# A nanobody against a CheY-like receiver domain

A glutamate flanked by two leucines on the face of a helix gave this site its character: a negative charge amid greasy side chains, with a beta strand running alongside. The target was a Thiorhodovibrio response regulator with a CheY-like receiver domain and a winged-helix DNA-binding domain, represented here by the receiver portion.

Target sequence: MHILIVDDDPLAAELSAAILQAAGYQTLVAEQALDALEQLEANPDLDVVVSDMHMPLMNGIEFFAEVRERGYPCRFILLTGDAPEELQTQQPGLDACLLKDFSLEHSLPRLVAELTASRHEA

Starting nanobody: QVQLVESGGGLVQPGGSLRLSCVDSRSNFESFSKNWYRQAPGKERELVAALLRSGETYYADSVKGRFTISRDNAKNTVYLQMRDLKPEDTAVYYCNLYNISTSYATPWGQGTQVTVSS

Here is the predicted structure of the unmutated complex.
């Protein structure tokens, strides 16, 4: 399974990739939303997008809207530094919203497994 | 073919020290972030430490203050210095290298066993 990480901070992207690789996922990284859209077009096997909220030019919410307008069926997880429940309430179409804090090492792979679970794969 | 070789594991008493090594035969060693993972019996593999391309380090809470990641670019080697070892550190330890620009991670090696018991 391939996960697309979208984050303009390369340190955060490297850490997110390392966390997900420990759980057995393959990771691709895009440093901005436009590159991420190119990756989605080029890689139909991308099942999950993990996107930062704060990015220049196109933020995580605007990116989510574009992903859905283009018809990509992938699961979409938004990472935020603040108030994930408020953001989820404002954007009920998001598959999930996670706080970008020290617990991400455990919360992110658990959430990905939950969102992609079949009868026996969680 | 596996290009990474982990070594330096062994049996040690609680409070002891070990230094793990991971050697990469690839010529592009410095372009990768360097990661150490461990997998205890019956548990999922977890990230233990990372040395990012920036030089910034990350450590899991369970090992902070006891483990130190470092590198020797001349030898294409990444190290994990483990001090004050505890029984819960017992696991097979793995390294990998990750190139964020190409989204390439090295395949898992066989790992090196660390056993901490009295």
């Amino acid at each position: 399974m391939h996960i697309l990480i979208v984050d303009d901070d390369p340190l955060a992207a490297e850490l997110s990739a390392a966390i997900l690789q420990a759980a057995g996922y393959q990771t691709l990284v895009a440093e901005q939303a436009l590159d991420a859209l190119e990756q989605l077009e080029a890689n139909p096997d991308l099942d999950v997008v993990v996107s930062d909220m704060h990015m220049p030019l196109m933020n995580g919410i605007e990116f989510f809207a574009e992903v859905r307008e283009r018809g990509y069926p992938c699961r979409f997880i938004l990472l935020t530094g603040d108030a994930p429940e408020e953001l989820q309430t404002q954007q009920p179409g998001l598959d999930a919203c996670l706080l970008k804090d020290f617990s991400l090492e455990h919360s992110l792979p658990r959430l990905v497994a939950e969102l992609t679970a079949s009868r026996h794969e969680a | 073919q596996v290009q990474l070789v982990e070594s330096g594991g062994g049996l040690v008493q609680p409070g002891g020290s070990l230094r793990l090594s991971c050697v990469d035969s690839r010529s592009n060693f410095e372009s990768f972030s360097k990661n150490w993972y461990r997998q205890a019996p019956g548990k999922e593999r977890e990230l233990v430490a990372a040395l990012l391309r920036s030089g910034e380090t990350y450590y899991a809470d369970s090992v902070k203050g006891r483990f130190t990641i470092s590198r020797d670019n001349a030898k294409n080697t990444v190290y994990l210095q483990m001090r004050d070892l505890k029984p819960e550190d017992t696991a097979v330890y793995y390294c990998n290298l990750y190139n964020i620009s190409t989204s390439y991670a090295t395949p898992w090696g066989q790992g090196t066993q660390v056993t901490v018991s009295s």

All structures and outcomes described here were predicted by computation, and none came from a binding experiment. Residues are numbered sequentially along each chain, not by an antibody scheme.

At the start, the binder's CDR2 loop lay against target Leu11, Glu14 and Leu15, its framework covered target Ala18 and Ala22, and CDR3 reached past target Gln21 to the strand. In each round, a script made one or more replacements in the template, meaning the best design so far.

## Along the helix face

Round 1 tried N35V in CDR1, and the design ranked lower than the template. Binder Asn35 had only grazed target Ala18, yet with valine no reliable pose emerged. So faint a contact did not explain the drop.

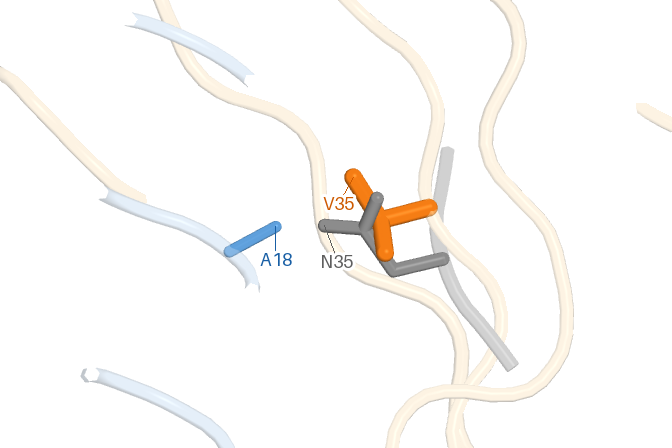
N35V beside target Ala18, with the old side chain gray, the new one orange and target residues blue. Here and below, any dashes link polar atoms that lie close in one sampled model; the text counts only contacts that most of the models share.

In round 2, the CDR2 replacement L52H ranked higher and became the template. Leucine had rested on target Leu11 alone, whereas histidine also lay against target Glu14 and hydrogen-bonded to it. Binder Ser33 gained a bond to that glutamate, while binder Arg53 let go of it and binder Asn96 lost its bond to target Gln21. A flat ring may have covered this part of the helix better than a branched chain.

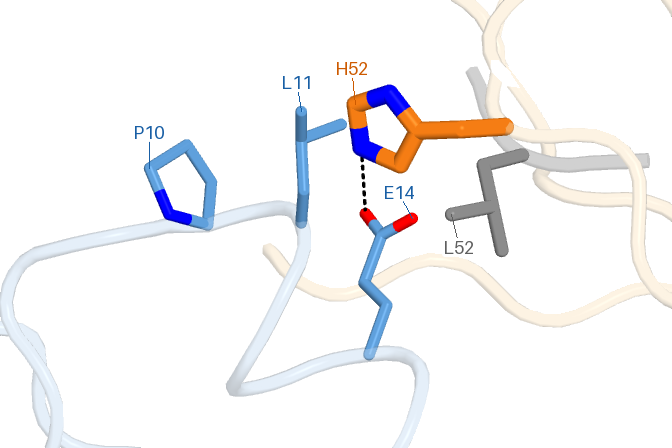
L52H with target Pro10, Leu11 and Glu14.

Round 3 put A105N into CDR3 and ranked lower. The alanine had just brushed target Gln21, and the variant could not be placed with confidence. Perhaps the loop, as it then sat, did not readily accommodate a larger polar group.

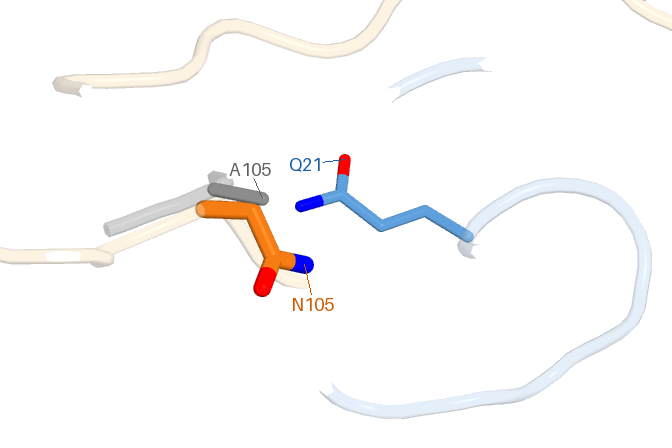
A105N next to target Gln21.

Round 4 combined S33Y in CDR1 with E56V in CDR2, and the pair ranked far lower. Binder Ser33 had hydrogen-bonded to target Glu14, and binder Glu56 had leaned on target Leu11. A bulky tyrosine might have crowded the helix, but with two replacements and no dependable pose, neither could be singled out.

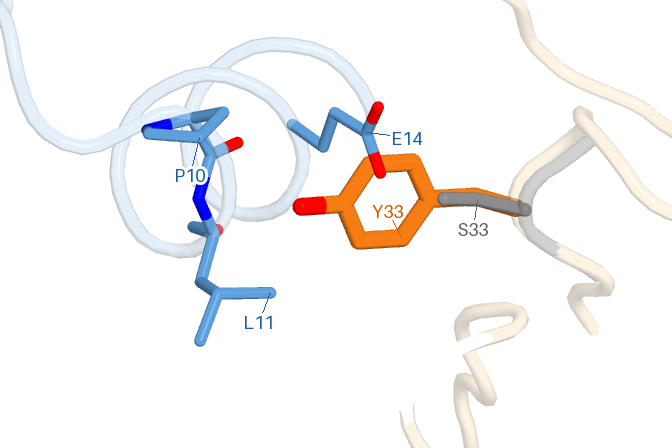
S33Y near target Pro10, Leu11 and Glu14, with the variant laid onto the earlier pose.

Y98N, in CDR3, ranked far lower in round 5. The tyrosine had spread across target Glu14, Ala17 and Gln21, and without it the binder found no convincing placement. This template apparently depended on that broad surface, which a short amide could not supply.

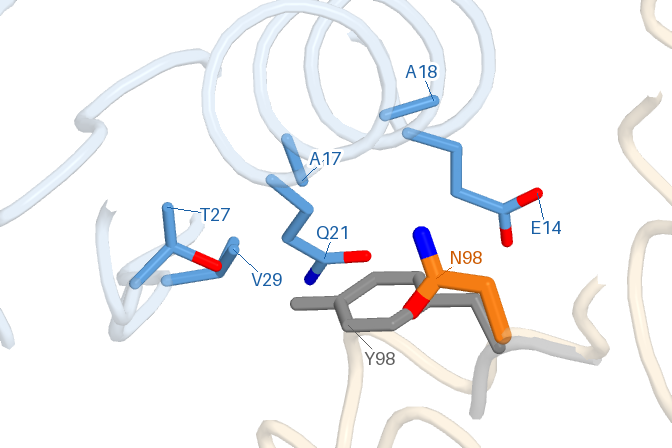
Y98N among target Glu14, Ala17, Ala18, Gln21, Thr27 and Val29.

Round 6 made the CDR2 replacement H52F, which ranked far higher and was carried forward. Phenylalanine kept the packing against target Leu11 and Glu14 and extended it to Leu15. The hydrogen bonds from binder positions 33 and 52 to the glutamate disappeared, while binder Asn96 regained target Gln21 and binder Ile100 reached target Ala13. Covering both leucines with a nonpolar ring seemed to be worth more than bonding to a carboxylate that water could also satisfy.

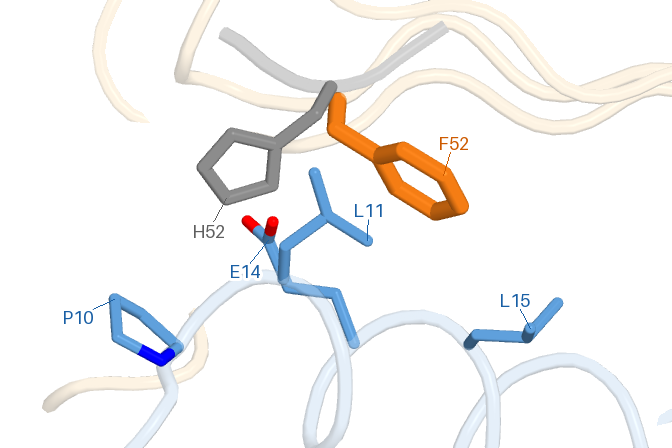
H52F with target Pro10, Leu11, Glu14 and Leu15.

With F52M at the same position, round 7 ranked lower. Methionine touched target Leu11, Glu14 and Leu15 just as phenylalanine had, so the contacts alone gave no explanation. A rigid ring plausibly fitted more closely and gave up less freedom than a flexible chain.

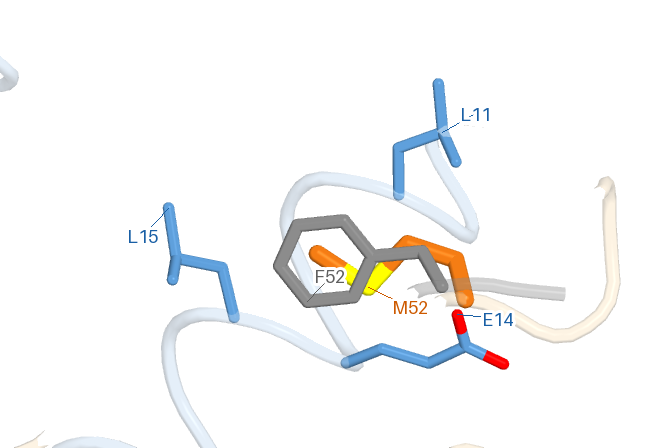
F52M against target Leu11, Glu14 and Leu15.

## Where the helix meets the strand

Round 8 brought together S54T in CDR2 with Y98N and A105N in CDR3. The design ranked higher, and all three replacements entered the template. The pose shifted. Binder Thr54 settled against target Pro10 and Leu11, where serine had only skimmed the leucine. Binder Asn98 gave up the tyrosine's packing and its bond to target Thr27, keeping only a light touch on Gln21. Binder Asn105, unlike the alanine, nestled against target Gln21 and Gln26 and formed hydrogen bonds with Tyr25, Gln26 and Thr27, largely involving backbone atoms.

Elsewhere, binder Ile100 paired backbone to backbone with target Val29, which lost its bond from binder Ser103. Binder Tyr37 took over from Asn96 in bonding to target Gln21, and the backbone of binder Ser101 reached target Gln39. Both asparagine replacements had ranked lower alone in an earlier template, so context mattered. Removing the tyrosine may have let Asn105 reach the strand, although Thr54 or the Phe52 background could also have contributed.

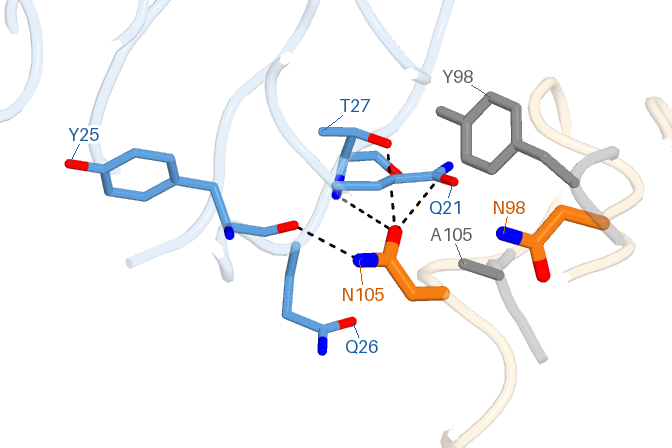
A105N and Y98N with target Gln21, Tyr25, Gln26 and Thr27, the old binder laid onto the new pose.

Round 9 paired N96Q and S101Y in CDR3, ranked higher and supplied the next template. Binder Gln96 just reached target Gln21, where the shorter asparagine had held no steady contact. Binder Tyr101 kept the backbone bond to target Gln39 and laid its ring on target Val29 and Glu31. That added surface was the likelier source of the gain, though the replacements were not tested apart.

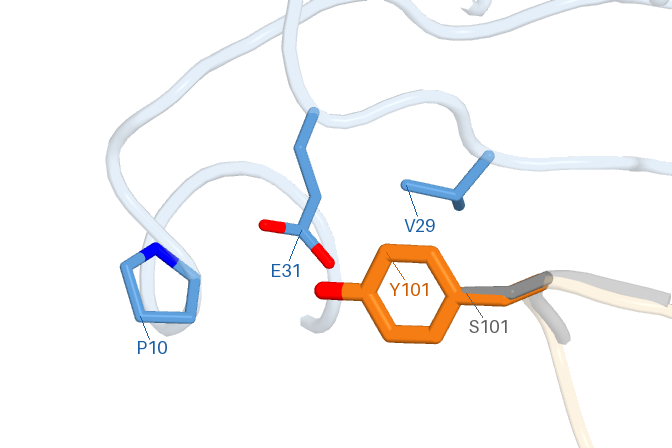
S101Y with target Pro10, Val29 and Glu31.

The CDR3 replacement N98H ranked far lower in round 10. Histidine pressed against target Gln21 and hydrogen-bonded to it, much more contact than asparagine had made. However, binder Tyr37 lost its own bond to that glutamine, binder Tyr101 and Tyr104 lost target Gln39 and His2 respectively, and binder Glu46 came near the like charge of target Glu105. A local gain appeared to have unsettled the wider interface.

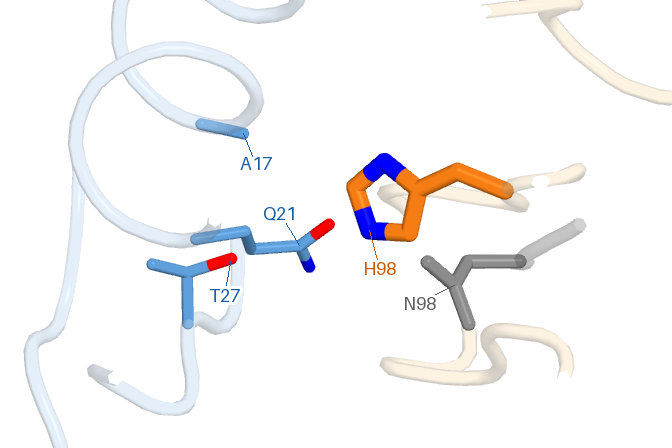
N98H beside target Ala17, Gln21 and Thr27.

Round 11 tested Y101R with N105P, both in CDR3, and came out lower in rank. Arginine retained the backbone bond to target Gln39 but not the packing on Val29 and Glu31. Proline still sat against target Gln21 and Gln26, but made none of the asparagine's hydrogen bonds, as it has neither a polar side chain nor a backbone NH. New contacts, including a salt bridge from binder Arg53 to target Glu14, evidently did not compensate.

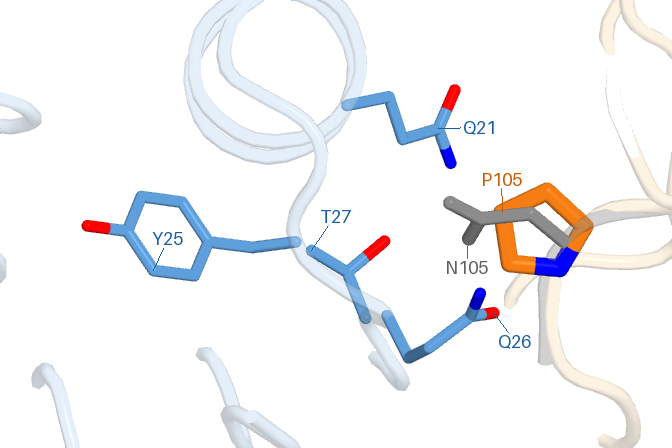
N105P with target Gln21, Tyr25, Gln26 and Thr27.

## Around the leucines and the rim of the site

Y58F, in CDR2, ranked about level with the template in round 12 and was not kept. The ring stayed on target Leu15, while the hydrogen bond to target Glu105 vanished with the hydroxyl. That bond therefore seemed to contribute little.

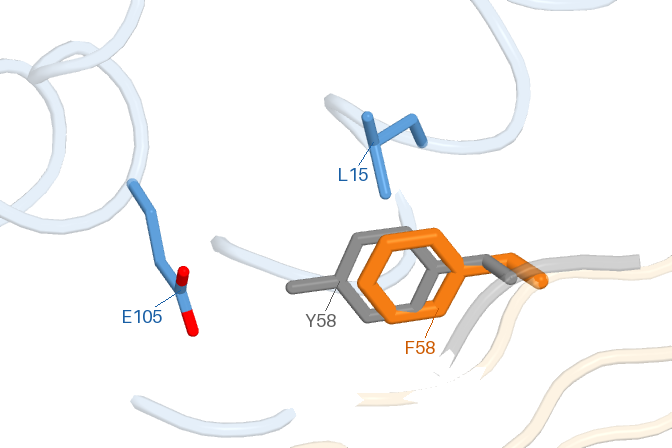
Y58F with target Leu15 and Glu105.

Round 13 joined T54D in CDR2 to Y101R in CDR3, and the result ranked far lower. Binder Thr54 had rested on target Pro10, and binder Tyr101 on target Val29 and Glu31. The variant had no trustworthy pose. Both replacements put charge where a neutral side chain had met nonpolar surface, so either could have been costly.

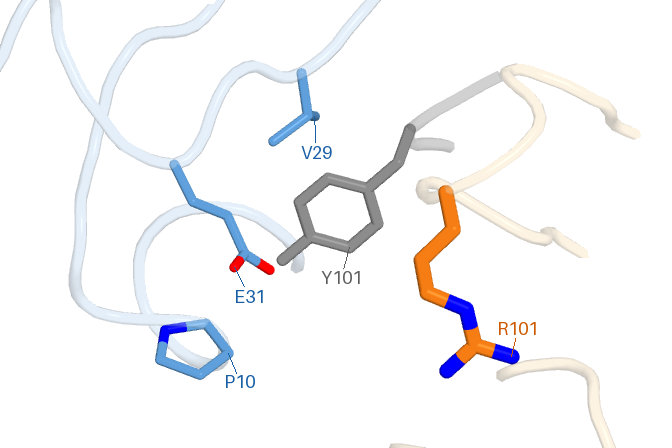
Y101R near target Pro10, Val29 and Glu31.

In round 14, F52E and Y58R in CDR2 together ranked far lower. The two original rings had between them covered target Leu11, Glu14 and Leu15, and their charged successors left the binder's position unresolved. Lost hydrophobic cover was a likely cause, possibly compounded by repulsion between binder Glu52 and target Glu14.

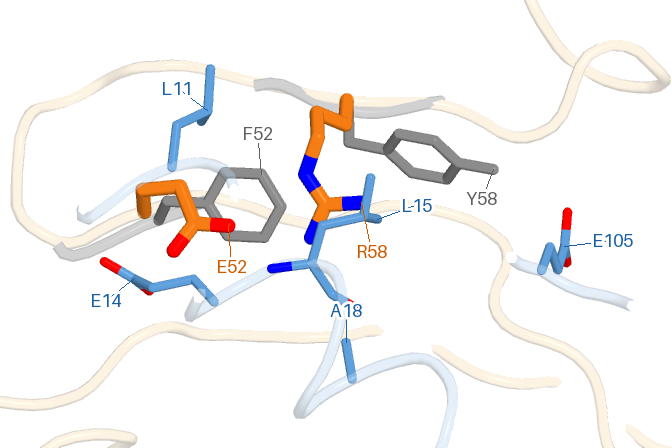
F52E and Y58R with target Leu11, Glu14, Leu15, Ala18 and Glu105, the variant laid onto the earlier pose.

Round 15 introduced E56W in CDR2 along with Y104F and N105H in CDR3, and it ranked far lower. Tryptophan touched target Leu11 as glutamate had. Binder Tyr104 had been tucked among target His2, Gln26, Thr27, Leu28, Asp45 and Leu46, with a hydrogen bond to Asp45, but phenylalanine held no lasting contact. Binder His105 merely grazed target Gln21, and the backbone pairing of binder Ile100 with target Val29 was lost. The damage appeared to center on CDR3's hold on the strand, though no single replacement could be blamed.

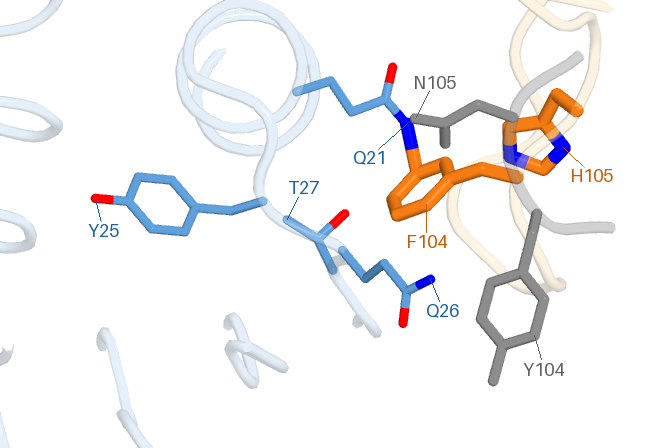
Y104F and N105H with target Gln21, Tyr25, Gln26 and Thr27, the old binder laid onto the new pose.

Round 16 tried F52Y in CDR2, which ranked far lower. Phenylalanine had fitted against target Leu11, Glu14 and Leu15, and one added hydroxyl left no credible pose. There may have been no room for that group, or no partner to replace the water it would shed on burial.

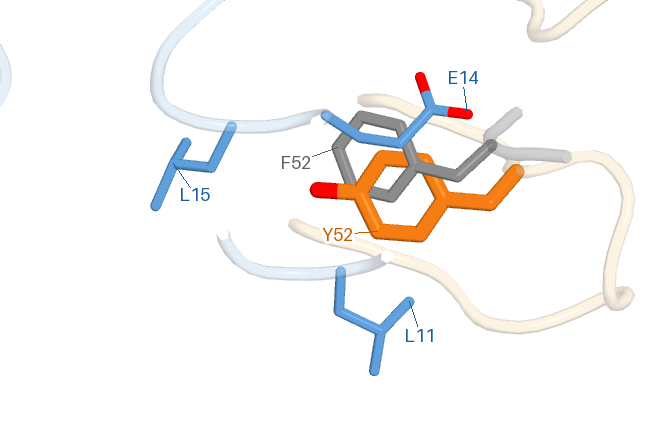
F52Y beside target Leu11, Glu14 and Leu15.

The CDR2 pair R53I and E56S ranked far lower in round 17. Binder Arg53 had bonded to target Glu14 through its backbone, and binder Glu56 had lain on target Leu11. The variant could not be positioned reliably. Isoleucine could in principle make the same backbone bond, so an altered loop shape or serine's shorter reach may have been responsible.

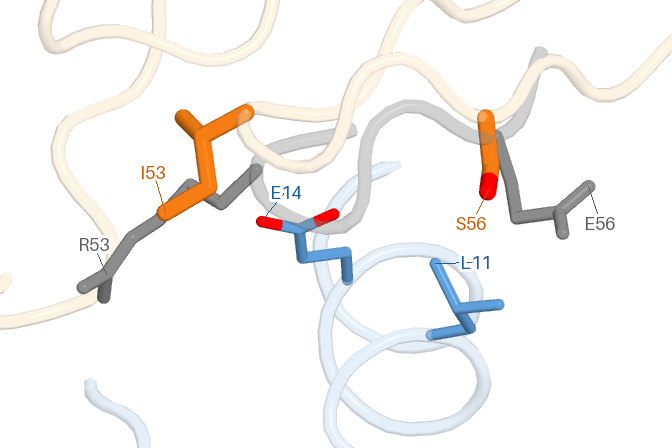
R53I and E56S with target Leu11 and Glu14.

## What this target wants from a binder

The best design overall was the template from round 9, carrying L52F, S54T, N96Q, Y98N, S101Y and A105N. It ranked far higher than the starting nanobody, and its interface was predicted with confidence.

Final sequence: QVQLVESGGGLVQPGGSLRLSCVDSRSNFESFSKNWYRQAPGKERELVAALFRTGETYYADSVKGRFTISRDNAKNTVYLQMRDLKPEDTAVYYCQLNNIYTSYNTPWGQGTQVTVSS

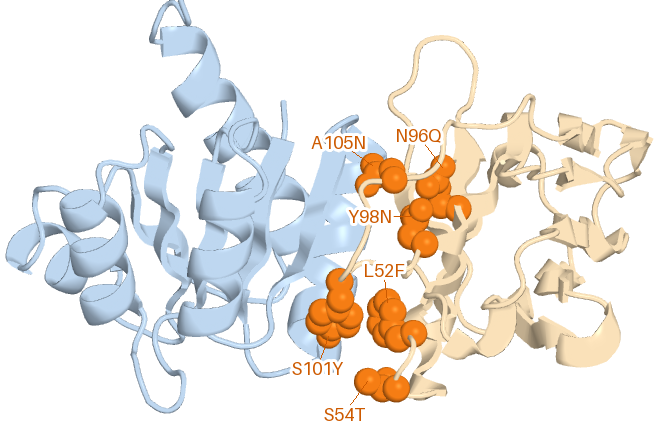
The whole final complex, with the target pale blue, the binder pale orange and the side chains that differ from the start as orange spheres.

On the helix, the predictions favored a plain aromatic ring at binder position 52, spanning target Leu11, Glu14 and Leu15. Phenylalanine outranked leucine, histidine, methionine and even tyrosine. Binder position 58 accepted either tyrosine or phenylalanine over target Leu15, while binder Thr54 met target Pro10 and framework Tyr37 and Leu47 covered target Ala18.

Along the strand, they favored a CDR3 that combined packing with hydrogen bonds: Ile100 paired with the target backbone, tyrosines at 101 and 104, and asparagine at 105 accompanied by asparagine at 98. The evidence supported these as a set, since neither asparagine helped alone in an earlier template.

The predictions disfavored histidine at binder position 98 in that arrangement, along with combinations that put charge at 52, 54, 58 or 101 or stripped the hydrogen bonds from 104 and 105. An extra hydrogen bond or salt bridge was no guarantee of better predicted binding when it came at the expense of the surrounding fit.